The target is a PBP domain-containing protein from Pseudomonadota, possibly a single domain of it.

Target sequence: MRAFLTFLTLAILSGMPLAQADELLVIANPNVPVAALSPDELASIYLLKTTSWPSGPGIVPVNREASSHVRNTFTELVLRQPLNALNAYWNQMHFKGKVPPLIQESDQAVLAFVQKVPGAIGYISAGTTPQNVKILARVP

Starting nanobody, numbered sequentially along the chain: QVQLQESGGGLVQAGGSLRLSCAASGNSFDSNFMGWYRQAPGKEREFVAAITRDGDAFYADSVKGRFTISRDNAKNTVYLQMNSLKPEDTAVYYCASLPRGYWGQGTQVTVSS

Predicted complex (target, then binder):
Amino acid sequence: MRAFLTFLTLAILSGMPLAQADELLVIANPNVPVAALSPDELASIYLLKTTSWPSGPGIVPVNREASSHVRNTFTELVLRQPLNALNAYWNQMHFKGKVPPLIQESDQAVLAFVQKVPGAIGYISAGTTPQNVKILARVP
Amino acid sequence: QVQLQESGGGLVQAGGSLRLSCAASGNSFDSNFMGWYRQAPGKEREFVAAITRDGDAFYADSVKGRFTISRDNAKNTVYLQMNSLKPEDTAVYYCASLPRGYWGQGTQVTVSS
């Protein structure tokens, strides 16, 4: 209880609650033909179970690097599986010859990719200002 | 059937250059973009570079400024020009058809210090 109150006090002094720092924006190229996605639809996309937009180009999912807080937050809240189960899943996909989502190593790099690549979808921290992209979801 | 054939790997001294080629057959070149991944001994396979059908290129931070991806759509071929090579670039390099793609068989790049 004391440690939790300490974190809350620190976040208030910075003018930002600690919980708000974990919010992500799911962004997509303007040509993506949907306005919103559910967490289950996001999971299906990032696990390569859904690979095409309803009437548009193929889906091009972008991950942040594995060491980032942004990637860990997305994995926990959207994929919602133990890390060892996800590792086993991707090992199977590798042996099936499937390519995992490509990686961009900053919010700005994800934003730039999503702006330029038709069918692209990615996620960035809510503290990064999106420009020239659609916002399809907030996580949580 | 999708077939990807990598070539151009080899042994090179640090600071040197290599050019990898990836020839695609079948419909793999019609995908949204083509890319390169690499796998060093004892490490997971990692993204290196990708190029869209229109020629827009994207890179991992570790290779930006040193590697250049390009494509020749008439020859269904993707290239990776690797300059200023470092020992940490030693890996098997795989061509891939993205995002739902398949891997090539890989080509070994070894950079000696």

All structures described here are computational predictions, and every outcome is calculated from the modelled interface rather than measured.

In the first trial, F33->W + Y59->E + R100->T + Y102->H is predicted to be a weaker binder than the parent sequence, the best design so far. In the parent, F33 of CDR1 rests against the target's hydrophobic V60, L102 and F113, while the other three positions make little or no contact. The variant cannot be placed reliably on the target. Tryptophan may be too bulky for this patch, but its effect cannot be separated from the others.

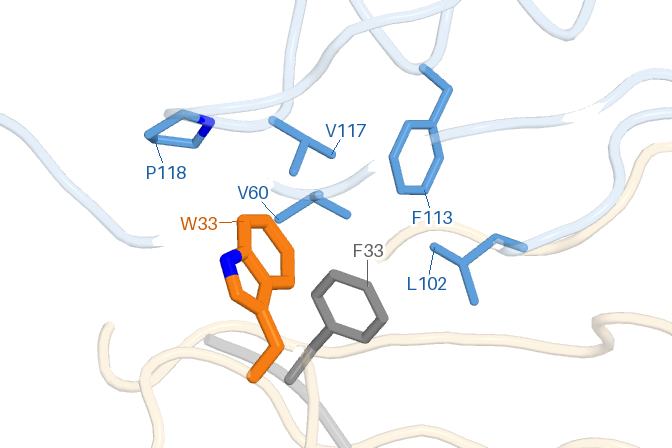
F33->W beside target V60, L102 and F113, with the old side chain gray, the new one orange and target residues blue. Only one of the repeated predictions is pictured each time, with dashes for its possible hydrogen bonds; the text follows the consensus of the predictions, so the two can differ.

The upshot of F33->L + F58->K + Y59->R + R100->K is that predicted binding deteriorates sharply. The binder loses two aromatic rings that meet target F113, including F58 of CDR2, which also covers target V117. No dependable pose emerges, although a charged lysine is plausibly a poor partner for that nonpolar surface.

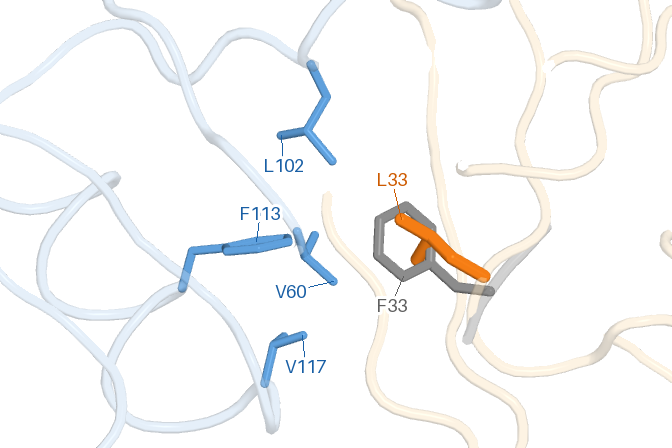
F33->L, with the variant laid onto the earlier design's pose, near target V60, L102, F113 and V117.

If F29->Y + S31->L + F58->Y + R100->G is adopted, the parent sequence is expected to remain the better binder. Of these binder residues, only F58 has a steady hold on the target. Its added hydroxyl could be unwelcome there, and glycine could loosen CDR3, but the variant's placement is too uncertain to tell.

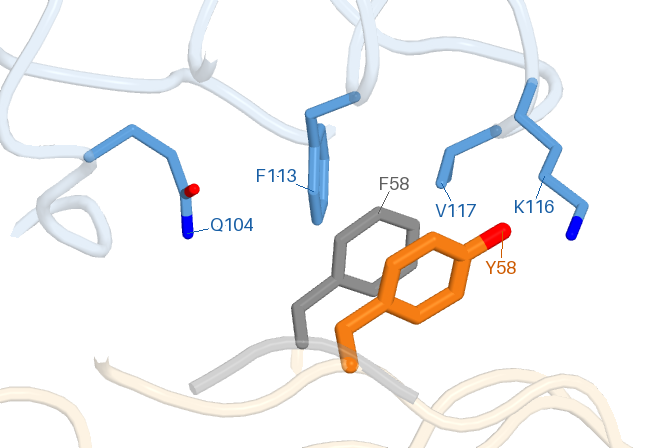
F58->Y among target Q104, F113, K116 and V117.

For N32->R + P99->I + G101->E + Y102->M, the prediction is greatly weakened binding relative to the parent sequence. In CDR3, P99 normally lies against target V60, and G101 skims the target loop from G97 to V99. Replacing both proline and glycine may alter the backbone shape of CDR3, though no trustworthy complex is available to show this.

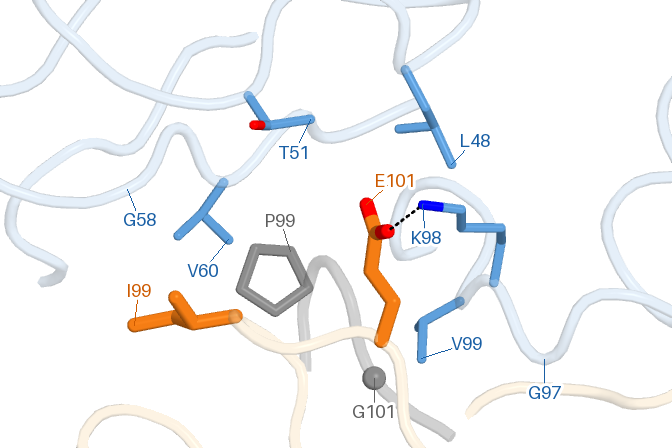
G101->E and P99->I near target V60, G97, K98 and V99.

Compared with the parent sequence, F33->Y + L98->G + P99->W + Y102->N is predicted to bind far worse. Three hydrophobic contacts are altered at once: binder F33 with the patch around target F113, binder L98 with target V99, and binder P99 with target V60. The binding mode is again unresolved, so the loss belongs to the set as a whole.

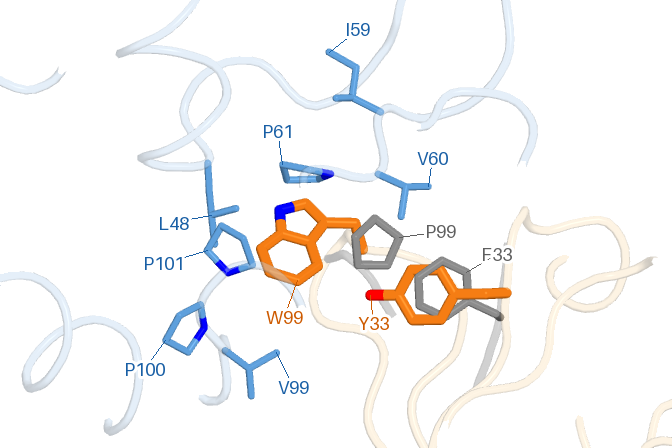
P99->W and F33->Y near target I59, V60 and V99.

The variant Y102->G has a higher predicted affinity than the parent sequence and replaces it. Tyrosine and glycine alike only graze target G97 and V99, so the ring appears to contribute little. The gain lies elsewhere in CDR3, where R100 now forms a hydrogen bond to target S52. Removing the ring may let the loop settle differently.

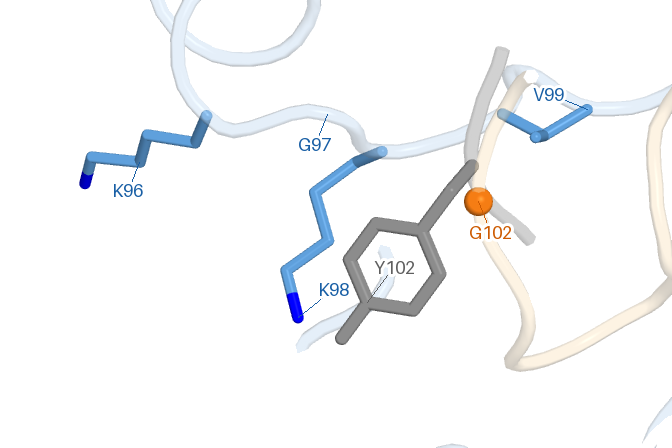
Y102->G beside target G97 and V99.

Set against this new parent sequence, G101->S is predicted to be weaker. Serine approaches target G97 and V99 as loosely as glycine does, and binder D56 gains contact with target K116. These contacts do not explain the decline, and G101 stays.

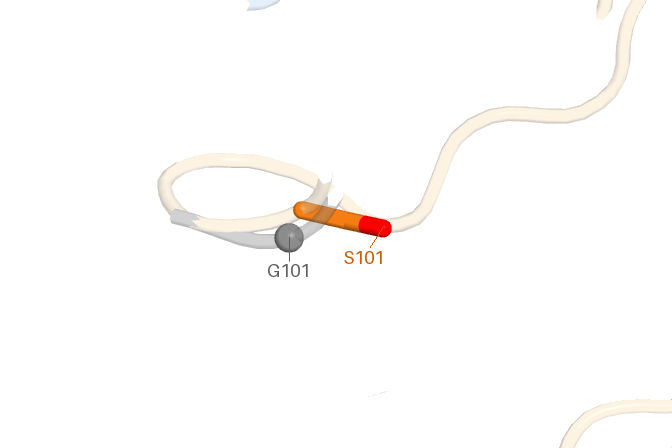
G101->S, with no target residue close enough to be drawn.

With F58->M + S97->G + L98->M + R100->M, predicted binding deteriorates severely, and no reliable pose is found. The parent's F58 spans target F113, K116 and V117, its L98 meets target V99, and its R100 reaches target T51 and S52. Methionine preserves neither the flat ring nor the hydrogen-bonding side chain, and either loss may matter.

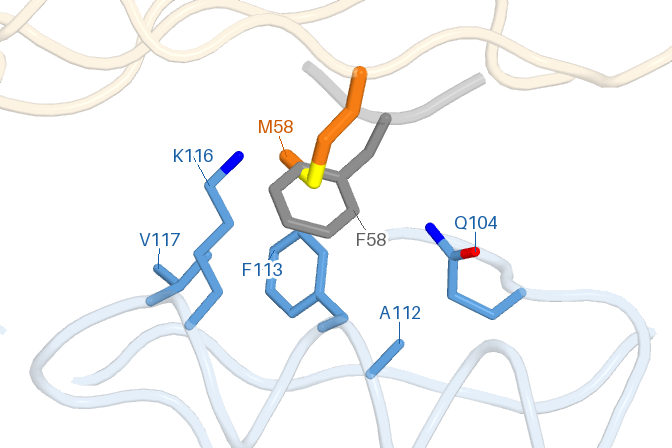
F58->M among target A112, F113, K116 and V117.

If F33->M is made alone, the parent sequence is predicted to be outperformed by a wide margin, so the substitution is kept. Phenylalanine touches target V60, L102, F113 and V117, whereas methionine retains only the last two, and binder D56 comes against target K116. The shorter contact list does not itself explain the gain. A flexible, unbranched side chain may fit this patch with less strain than a rigid ring.

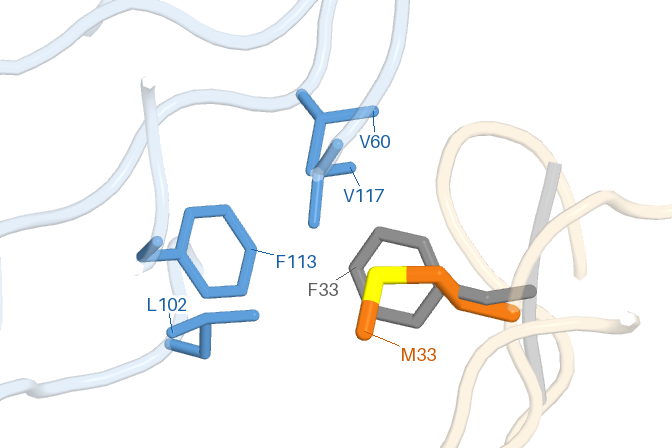
F33->M beside target V60, L102, F113 and V117.

For G101->Q, the modelled binding is weakened relative to the parent sequence, which now carries M33. Glutamine reaches target L48 and V99, making firmer contact than glycine, but neighboring R100 loses both its contact with target T51 and its hydrogen bond to target S52. In this version of CDR3, the exchange appears to cost more than it returns.

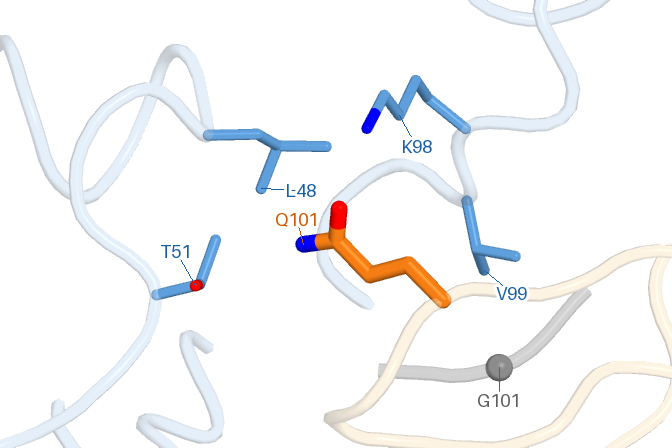
G101->Q near target L48, T51, K98 and V99.

Relative to the parent sequence, N32->Y + F58->L + S97->T + P99->A is expected to bind much worse. Binder N32 and S97 offer little contact, but F58 covers target F113, K116 and V117, and P99 lies along target G58, I59 and V60. Shrinking both could leave these surfaces poorly filled, though the variant has no credible pose to confirm it.

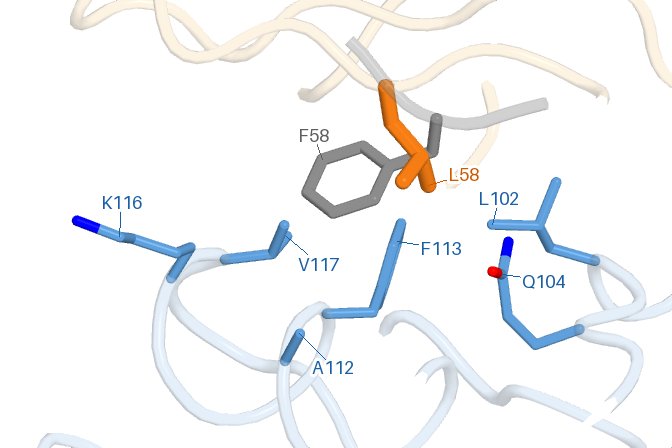
F58->L among target A112, F113, K116 and V117.

The variant G102->R has a predicted affinity similar to that of the parent sequence and is not retained. Arginine, like glycine, only brushes target G97 and V99. In the binder's framework, W103 gains a hydrogen bond to the backbone of target G97 while R45 loses one to target H94, and binder D56 slips away from target K116. These changes may roughly cancel.

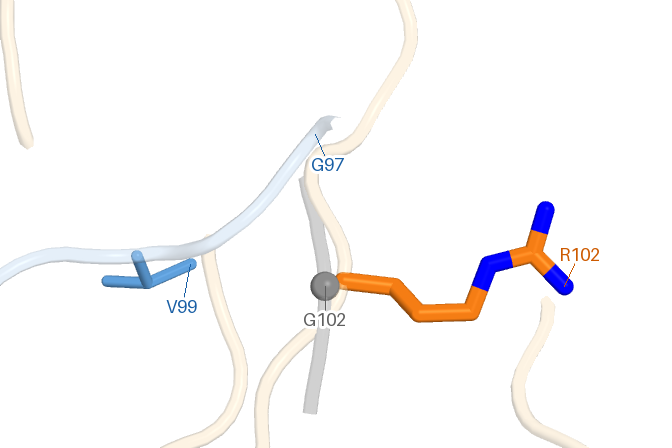
G102->R beside target G97 and V99.

Against the parent sequence, F29->S + N32->Y + R100->H + G102->Q is predicted to be stronger, and all four substitutions are carried forward. Binder Y32 reaches target P118, where asparagine had no steady contact, and aromatic rings generally sit well against proline. Binder H100 keeps the contact with target T51 but trades the hydrogen bond to target S52 for one to the backbone of target I59. Since S29 and Q102 contribute little direct contact, positions 32 and 100 are the likelier sources of the gain, although neither is isolated.

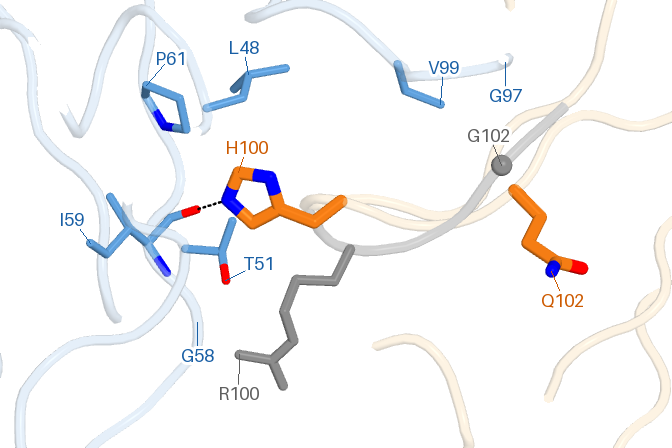
R100->H and G102->Q near target T51, I59 and V99.

The result of Y32->V + D54->S + H100->W + G101->Q is that predicted binding improves, making this the parent sequence. Binder V32 keeps target P118 and adds V60, while position 54 remains out of steady contact. The broad ring of W100 covers target T51 and G58, and a backbone hydrogen bond to target K98 replaces histidine's bond to target I59. Binder Q101 lies against target K98 and V99 and hydrogen-bonds to the V99 backbone.

The binder's framework contacts shift as well: R45 meets target V99, Y37 releases target P100, and F47 loses target I103. G101->Q was unfavorable beside R100, so its value probably depends on the surrounding residues.

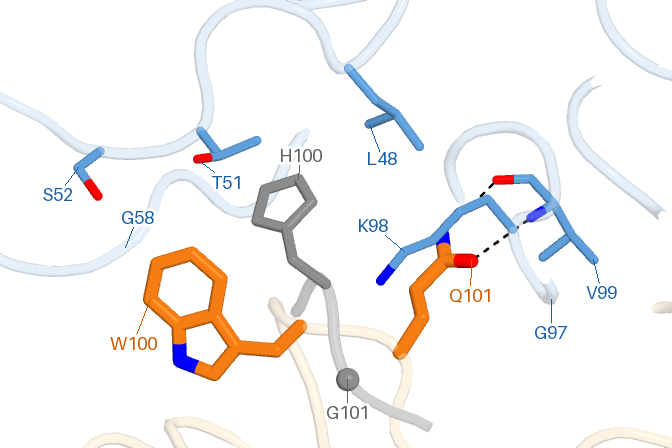
H100->W and G101->Q near target T51, G58, K98 and V99.

If V32->N + F58->Y + W100->G + Q101->G is introduced, the parent sequence is predicted to be by far the better binder. Binder N32 leaves target V60 and scarcely reaches P118, and Y58 keeps target F113 and V117 but loses A112 and K116. The two glycines give up the packing and hydrogen bonds of W100 and Q101. Framework Y37 and R45 recover hydrogen bonds to target P100 and H94, which evidently cannot offset losses at all four positions.

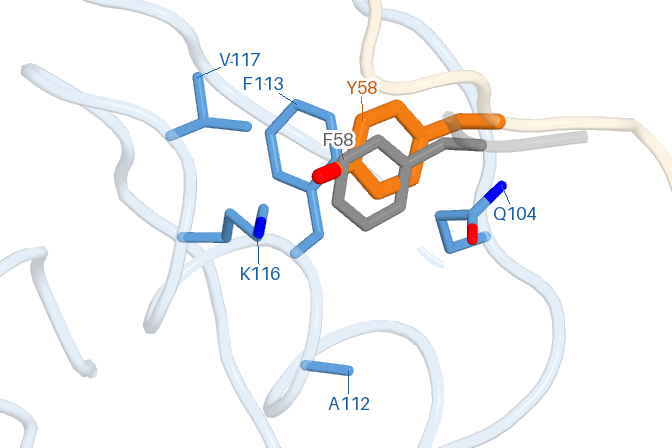
F58->Y among target A112, F113, K116 and V117.

For Q101->G alone, predicted binding is greatly weakened relative to the parent sequence. Glycine loses the packing against target K98 and V99 and the hydrogen bond to the V99 backbone. Binder V32, R45 and P99 also lose contact with target P118, V99 and G58, respectively, although binder Y37 regains target P100 and D61 hydrogen-bonds to target E105. This trial isolates Q101 as important in the present background, where it may both anchor CDR3 and help position the wider interface.

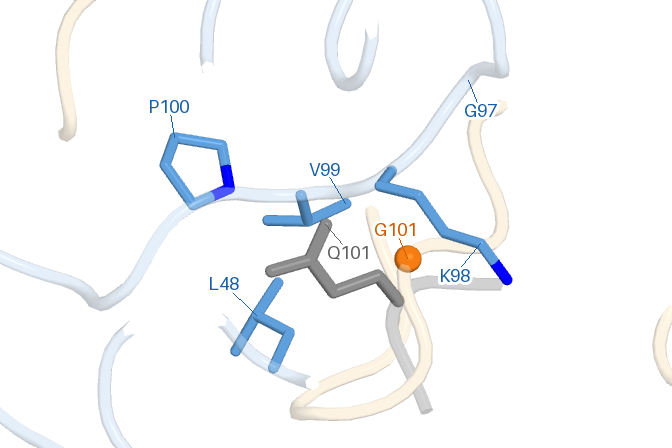
Q101->G beside target G97, K98, V99 and P100.

The best design overall therefore carries F29->S + N32->V + F33->M + D54->S + R100->W + G101->Q + Y102->Q. It is predicted to bind far better than the starting nanobody, and its interface is modelled with confidence.

Final sequence: QVQLQESGGGLVQAGGSLRLSCAASGNSSDSVMMGWYRQAPGKEREFVAAITRSGDAFYADSVKGRFTISRDNAKNTVYLQMNSLKPEDTAVYYCASLPWQQWGQGTQVTVSS

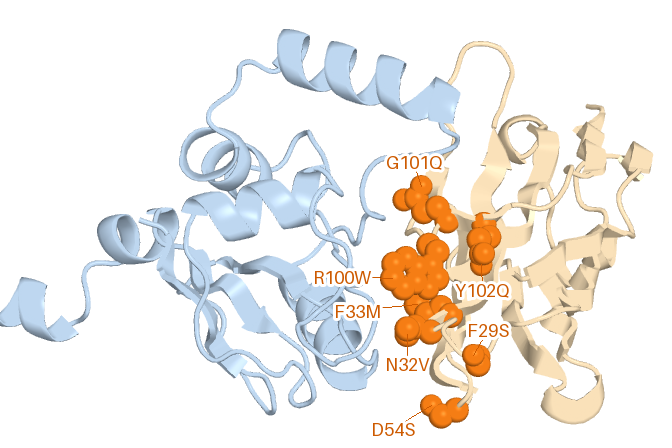
The final complex, with the target pale blue, the binder pale orange and side chains that differ from the start shown as orange spheres.

The predictions favor a binder that covers the target's hydrophobic surface around V60, F113, V117 and P118 with well-fitted nonpolar side chains. Methionine at binder position 33 has the clearest support, accompanied by a compact valine at 32 and phenylalanine at 58. Every variant replacing F58 or P99 fares worse, although always alongside other substitutions, so retaining both is the cautious choice.

Along the target loop from G97 to V99, the predictions favor packing combined with hydrogen bonds to the backbone. Binder W100 supplies a large aromatic surface toward target T51 and G58, and Q101 supplies a long, neutral, polar side chain, while framework Y37, R45 and W103 gather around target V99. Binder positions 29, 54 and 102 make little direct contact, and 102 accepts quite different side chains, though glycine is preferred to the original tyrosine. The choices to avoid are a return to phenylalanine at 33, changes to several hydrophobic contacts at once, glycine at 101 in the final loop, and the assumption that glutamine there will help whatever its neighbors.